Interviewer: The target is a DUF1203 domain-containing protein from Pseudomonadota, and the binder is a 70-residue minibinder.

The target sequence is: MKYRIKGLPKSAFAPYFAMNARELAQIGALRVVADKDRGFPCRVSLRDADKGESLLLLNYVSHPVDNPYRSAHAIFVRELAEEPTPYVDCLPPVFAGRHLSLRGFAKGGLMVDALLAAPGSVEEGIDRLFANGEVACIHAHNAAYGCFAARIERHGADQ

The starting binder is: GVTIYLIQLPNGKQIGINIEDEDDPESYRKAYEEAEKKFAEFRKKNPKVDKKEVEIFMKAWLRYFKKKAQ

Modelled complex:
Amino acid sequence: MKYRIKGLPKSAFAPYFAMNARELAQIGALRVVADKDRGFPCRVSLRDADKGESLLLLNYVSHPVDNPYRSAHAIFVRELAEEPTPYVDCLPPVFAGRHLSLRGFAKGGLMVDALLAAPGSVEEGIDRLFANGEVACIHAHNAAYGCFAARIERHGADQ
Amino acid sequence: GVTIYLIQLPNGKQIGINIEDEDDPESYRKAYEEAEKKFAEFRKKNPKVDKKEVEIFMKAWLRYFKKKAQ
């Protein structure tokens, strides 16, 4: 089963990079500067920021449904992020070395399956979840911290 | 092509704004007008959300669209 992983749309965050610290604080967001080459995973570019890069840290509603599974998580977005070409049957660099919670959602947004995937087992986990025909999409989260990482979809099922 | 800006508001609800052509300033003038209308509708439908917070989001997005329309 082929899968596809895309970063979040850059446009969703466009005006916030023009805000000063006071304005950002009023919406519960922070501007930060990466102090090392890893530990600042961007959800638009699906890569960690480089040391010295400016990022937003903000609360993002990753599952905006009208049911009990609605969820929001803190995410980083690099100011200079570009949306990558979608990853088809390929994991983005930001997943490397990380344990992930993979959460399978039905078309109506209810969670119907889930599993934990160690590094090196993420693709097997995706295949297992998508073998269940009720799973319409998968959300990857950091297993320990619980933060949203990316949405995973079947490739070729949309058209 | 068409790009949809998803504006996420303080209560987690989203407003979608269509940009027909990202290289055409007129698309952003239309987006400004669409956004103004949709923010007003959001405030009517969500009176429990703090008006000042909504205004901050609204001003940021309207300023952005206005700047892109120049």

What is the site like?

Designer: It spans a helical patch on the target, including S11, A12, A14, P15, Y16, Q26 and I27, and the target's strand residues Y60 and V61. The binder meets it with its second helix, its first strand and a loop. Every structure and binding effect here is computed, with nothing measured.

Interviewer: Each round alters the working design, the best binder so far. What happens with F57->P + W61->F?

Designer: Both sit in the second helix. F57 rests against target Y16 and I27, while W61 covers target A12 and P15 and hydrogen-bonds to target Y16. The pair is a predicted loss, with no reliable bound arrangement. Proline may disrupt the helix, and phenylalanine lacks tryptophan's hydrogen-bond donor, so either could be responsible.

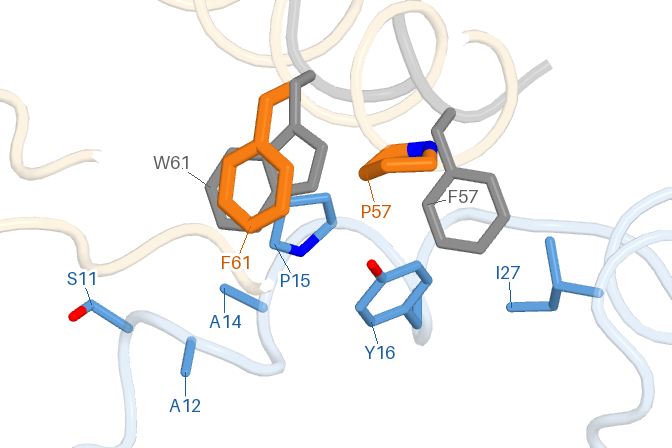
F57->P + W61->F near target A12, P15, Y16 and I27, with old side chains gray, new ones orange and target residues blue. The close-ups each come from a single predicted structure, whose polar contacts are dashed; a bond that most other predictions lack is treated as absent in the text.

Interviewer: What about E53->L, in the same helix?

Designer: E53 has no lasting contact with the target. The substitution is predicted to be tolerated, and the starting design stays. Leucine reaches target I27, but that extra hydrophobic contact apparently adds little.

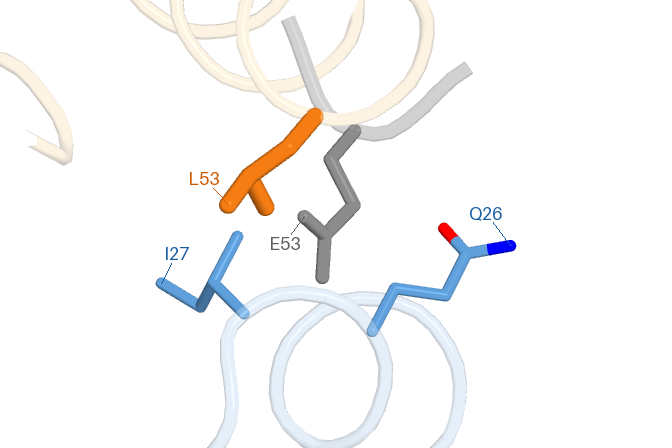
E53->L beside target Q26 and I27.

Interviewer: And I7->K + L9->M + D50->P + F57->L?

Designer: I7 and L9 in the first strand and D50 in a loop have no steady partners, while F57 lies on target Y16 and I27. Predicted binding is about unchanged, so the set is left behind. Leucine keeps both contacts, though the binder shifts and its Y5 leaves target S11. Position 57 seems not to require a ring.

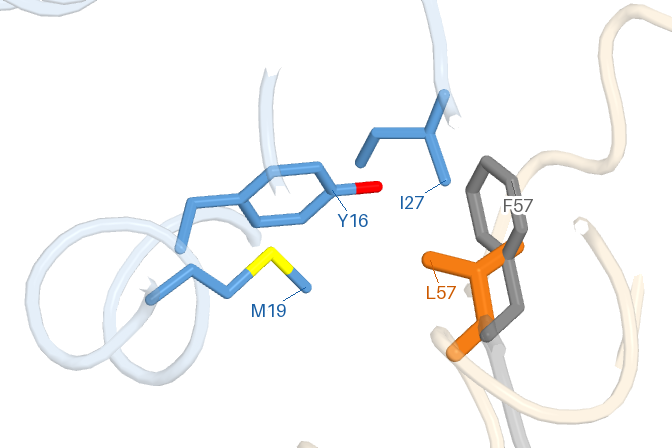
F57->L with target Y16, M19 and I27.

Interviewer: How does T3->R + Y5->Q + N11->D + E53->I fare?

Designer: The first three are loop positions, and of all four only Y5 engages the target, at S11. This is a predicted gain and becomes the working design. Q5 adds a hydrogen bond to that serine, R3 grazes it, I53 brushes target Q26 and I27, and binder I56 picks up target M19. An amide plausibly suits the serine hydroxyl, but no substitution can take sole credit.

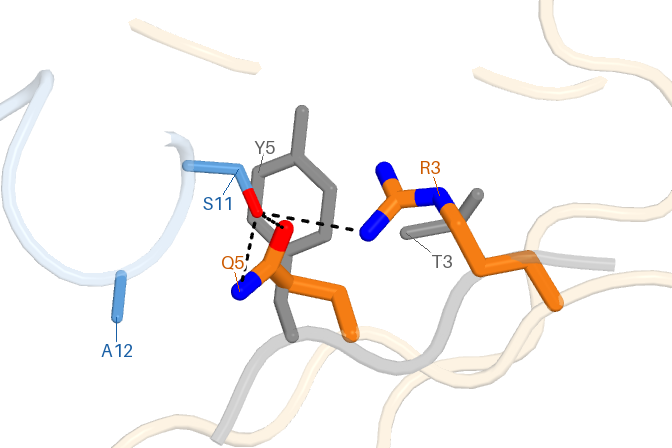
Y5->Q + T3->R near target S11 and A12.

Interviewer: What does F57->E do alone?

Designer: It removes the ring lying against target Y16 and I27. The variant is predicted to bind better and is carried forward. E57 touches and hydrogen-bonds to target Y16, and binder W61 gains hydrogen bonding there too. Binder R63 forms a salt bridge with target E23, while I56 leaves target M19. A slim, polar-tipped side chain may suit the tyrosine's surroundings.

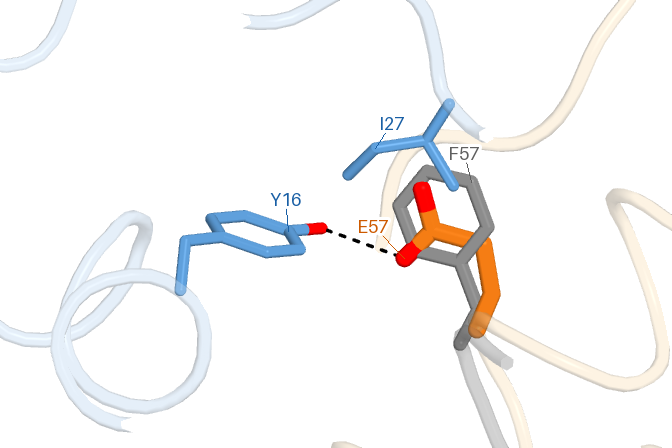
F57->E beside target Y16 and I27.

Interviewer: Next is I56->L + W61->Y.

Designer: I56, in the second helix, sits on target Q26 and I27, and W61 spans target A12, P15 and Y16. The predicted loss is large, and the variant has no dependable placement. Tyrosine may fail to reproduce tryptophan's shape and bonding geometry, though this round cannot separate the two changes.

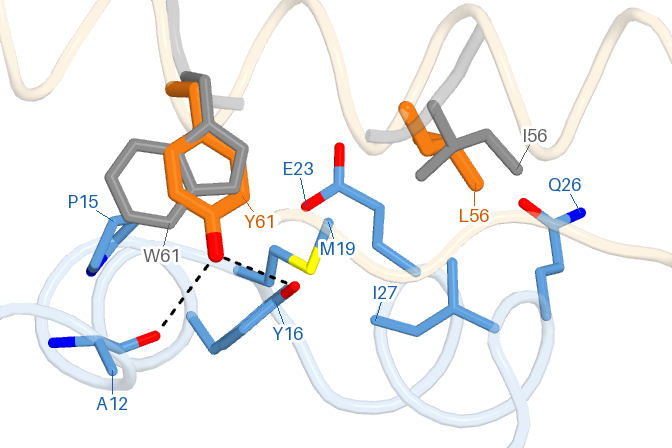
I56->L + W61->Y with target A12, P15, Y16, Q26 and I27.

Interviewer: What about two charge reversals, E36->K + E57->K?

Designer: E36, in the first helix, has no steady target contact, and E57 bonds to target Y16. The pair is predicted to be advantageous and joins the working design. K57 lies along target Y16 and I27, I53 settles on target I27, and W61 packs against target Y16, although the R63 salt bridge goes. Lysine's hydrocarbon stem may restore packing while its tip stays solvated, but K36 could also contribute.

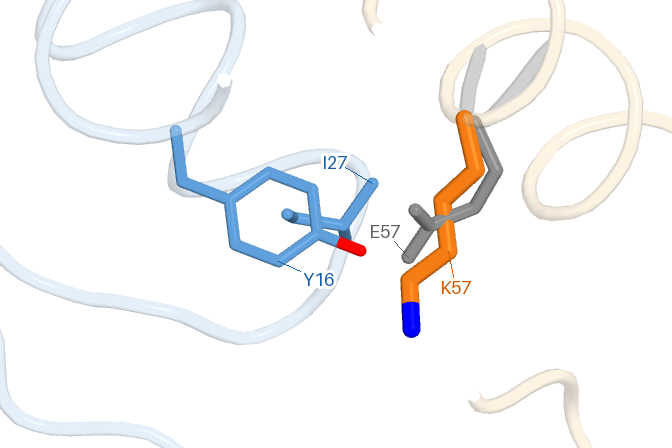
E57->K beside target Y16 and I27.

Interviewer: And Q5->W + Q14->W?

Designer: Q5 hydrogen-bonds to target S11, while Q14, in the second strand, has no regular partner. This variant is predicted to bind far worse. W5 touches the serine without bonding, W14 reaches target A12 and Y60, and the R63 salt bridge returns. However, I53 loses its packing on target I27, as does W61 on target Y16. The bulky rings may unsettle the helix's fit.

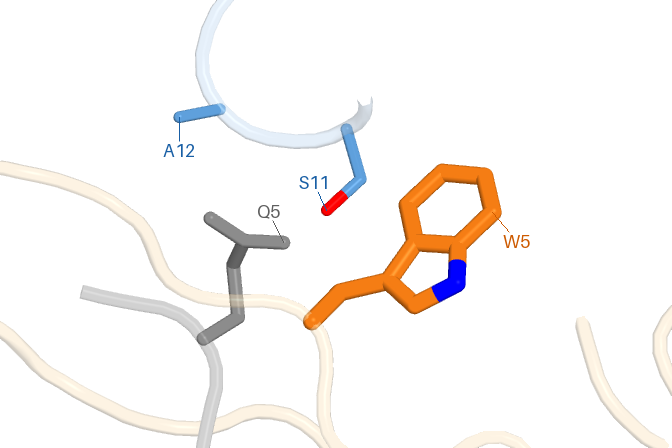
Q5->W near target S11 and A12.

Interviewer: What happens with just Q8->L?

Designer: Q8, in the first strand, lies against target Y60 and V61 and hydrogen-bonds to that valine's backbone. Replacing it is predicted to be very damaging. Leucine retains only target Y60. Its side chain cannot hydrogen-bond, which suggests the backbone link is an important anchor.

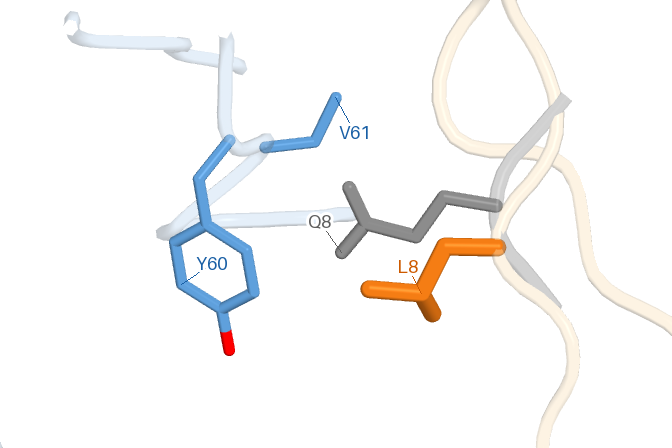
Q8->L with target Y60 and V61.

Interviewer: How about R3->K + K57->R?

Designer: R3 skims target S11, and K57 rests on target Y16 and I27. The swap brings a predicted loss. K3 gains a hydrogen bond to the serine, but R57 hardly reaches the lysine's former partners, and I53 comes off target I27. Arginine's broad head may fit less well despite the same charge.

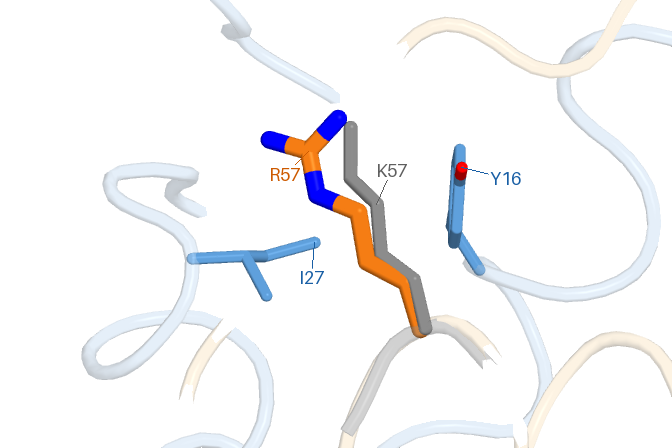
K57->R beside target Y16 and I27.

Interviewer: Further along the second helix, what of A60->F + Y64->E?

Designer: A60 lightly touches target P15 and M19, and Y64 covers target A14 and P15. A large predicted loss follows, with no credible complex. Phenylalanine could crowd a tight space, and glutamate would put charge against a nonpolar patch.

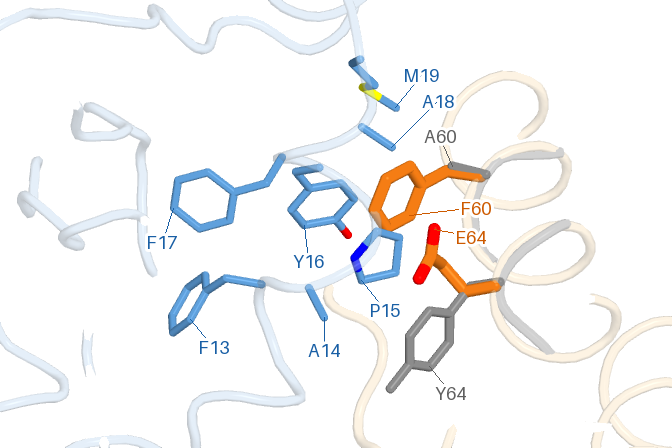
A60->F + Y64->E laid onto the earlier design's pose, near target A14, P15 and M19.

Interviewer: And Q5->I + G12->S + K52->N + I53->A?

Designer: Q5 bonds to target S11, and G12, in the second strand, grazes target R70. On the helix, K52 and I53 meet target Q26 and I27 respectively. The set is predicted to be neutral and is not kept. I5 and A53 still touch the same partners, S12 meets target V61, and N52 makes only faint contact. A new salt bridge from binder R3 to target E83 may offset the lost hydrogen bond.

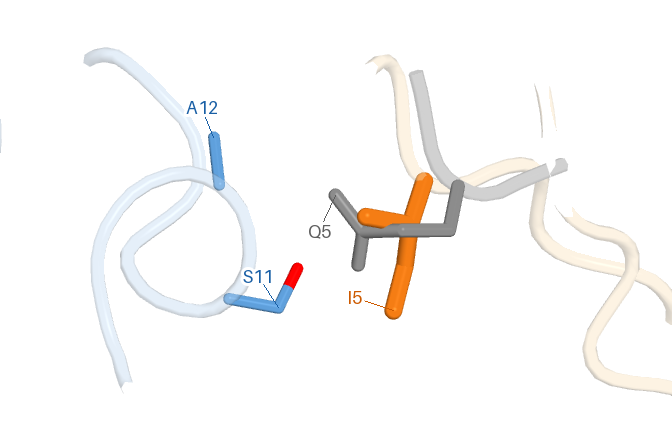
Q5->I near target S11 and A12.

Interviewer: What follows from Q8->S + Y64->I?

Designer: Q8 holds target Y60 and V61, and Y64 lies over target A14 and P15. The pair is predicted to be severely damaging, leaving the binder's position uncertain. Serine may be too short to reach the target backbone, and isoleucine offers the proline no flat ring.

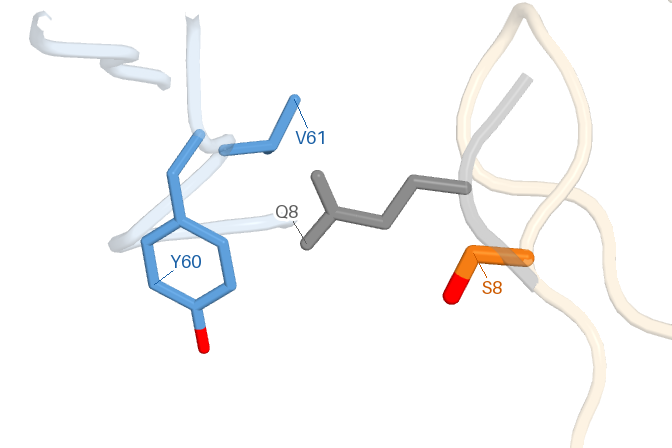
Q8->S with target Y60 and V61.

Interviewer: Then comes G12->Y + K52->N + I53->L + W61->V.

Designer: G12 is at the edge of target R70, K52 and I53 contact target Q26 and I27, and W61 covers target A12, P15 and Y16. The result is predicted to bind worse. The binder shifts, with its Y12 on target S11 and P15 and its D11 bonding to target S11 in place of Q5. V61 keeps only target P15, and K57 leaves target I27. The new contacts probably cannot repay those lost.

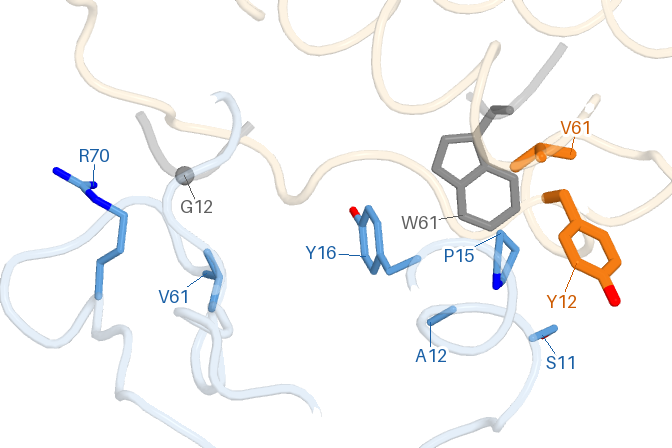
W61->V + G12->Y with target S11, A12, P15, Y16 and R70.

Interviewer: What about Q8->M + K52->M + I56->M + Y64->I?

Designer: Q8 bonds to target V61, K52 and I56 together cover target Q26 and I27, and Y64 meets target A14 and P15. This is a heavy predicted loss. Without a trustworthy bound structure, contacts cannot explain it, though other variants lacking Q8 or Y64 also fare poorly.

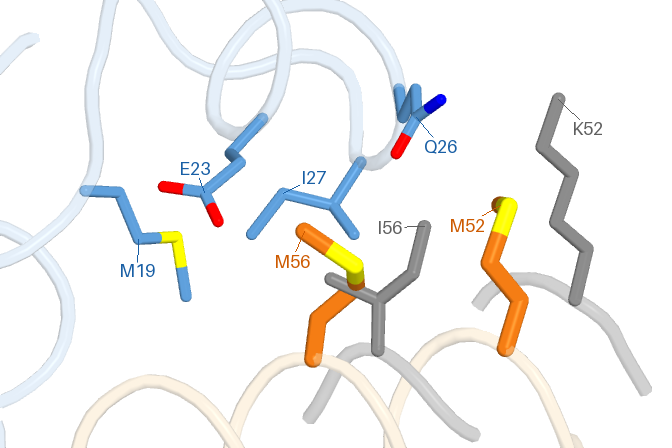
I56->M + K52->M near target M19, E23, Q26 and I27.

Interviewer: And Q5->D + I53->Q + K57->F + W61->F?

Designer: Q5 and W61 hydrogen-bond to target S11 and Y16 respectively, while I53 and K57 share target I27. The combination is predicted to bind much worse. D5 disengages, and F61 loses target A12 and the bond to target Y16. F57 keeps the lysine's partners, Q53 bonds to target Q26's backbone, and packing grows around target M19. The lost hydrogen bonds may outweigh these additions.

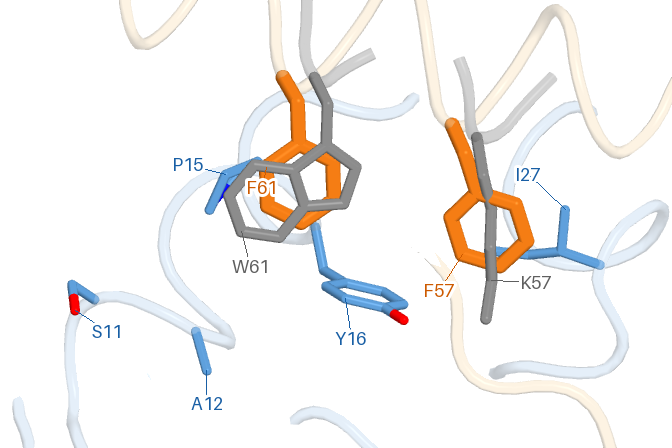
W61->F + K57->F with target A12, P15, Y16 and I27.

Interviewer: How does D11->F + G12->N + A60->S + Y64->H turn out?

Designer: D11 and G12 brush target R70, A60 skims target P15 and M19, and Y64 rests on target A14 and P15. The set is predicted to be highly damaging. F11 finds no partner and S60 stays in light contact, while N12 meets target P64 and R70 and bonds to target V65's backbone. H64 retains only target P15. Reduced cover of that nonpolar patch is one possible cause.

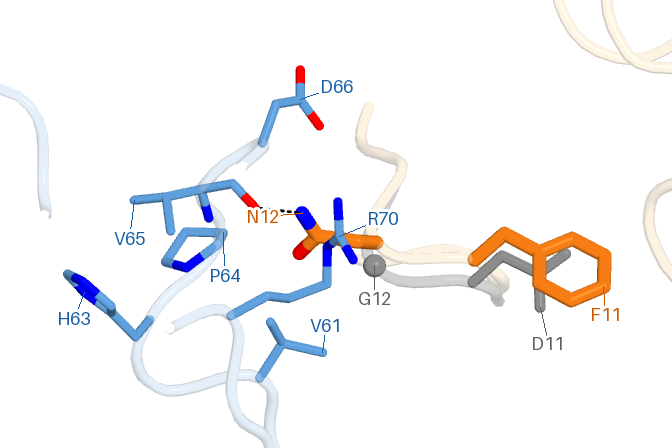
G12->N + D11->F near target P64, V65, D66 and R70.

Interviewer: What happens with I17->P + I56->L?

Designer: I17 is a loop residue without steady target contact, and I56 lies on target Q26 and I27. The pair gives a predicted gain and is kept. L56 has the same partners and P17 has none, but the binder shifts. Its V2 reaches target P9 and A12, and Q5 moves from target S11 to target Y60, which Q8 leaves. Proline may reshape the loop, or leucine may reseat the helix. The result also points to W61->Y as the likelier problem in the earlier pairing with I56->L.

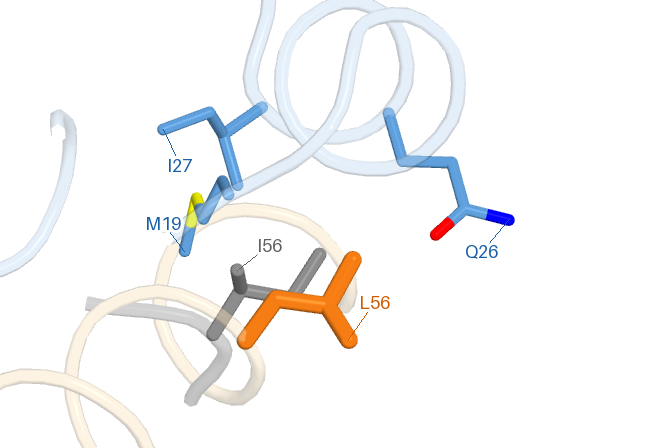
I56->L beside target M19, Q26 and I27.

Interviewer: Which design is best overall?

Designer: This working design, which is predicted to bind far better than the start. It carries T3->R + Y5->Q + N11->D + I17->P + E36->K + E53->I + I56->L + F57->K.

Its sequence is: GVRIQLIQLPDGKQIGPNIEDEDDPESYRKAYEEAKKKFAEFRKKNPKVDKKIVELKMKAWLRYFKKKAQ

Its interface is modelled with confidence. Binder Q5 now bonds to target V61's backbone, and Q14 leans on that valine. Binder K13 forms a salt bridge with target D66, and D11 makes a backbone hydrogen bond with target R70. Binder E22 bonds to target S11, though it lies close to the like-charged target E83.

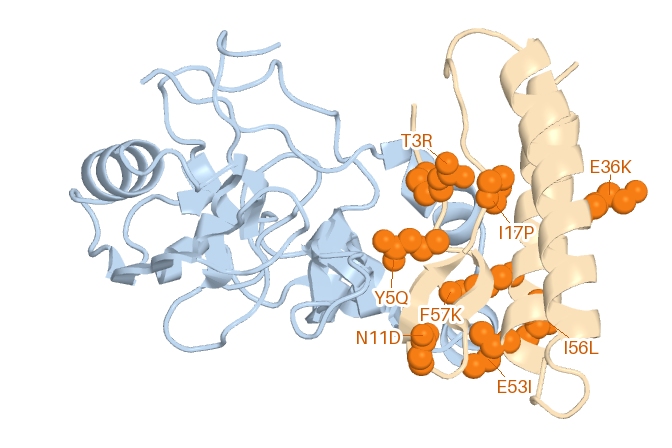
The whole final complex, with the target pale blue, the binder pale orange and side chains that differ from the start as orange spheres.

Interviewer: So what does this target want from a binder?

Designer: The predictions favor a helix with large aromatics around target P15: tryptophan at binder position 61, bonding to target Y16, and tyrosine at 64. Every variant replacing either is a predicted loss, though always alongside other substitutions. They also favor a glutamine reaching target V61's backbone, from binder position 8 or, after the shift, 5.

Around target I27, they favor aliphatic side chains at binder positions 53 and 56, with 53 fairly permissive, and a slender, polar-tipped residue such as lysine at 57. They argue against trading the anchoring glutamine for a hydrophobic residue. Less certainly, they disfavor proline within the contact helix, bulk at binder positions 5, 14 and 60, and negative charge at 64. New contacts elsewhere are not expected to make up for losing the aromatics or the backbone hydrogen bond.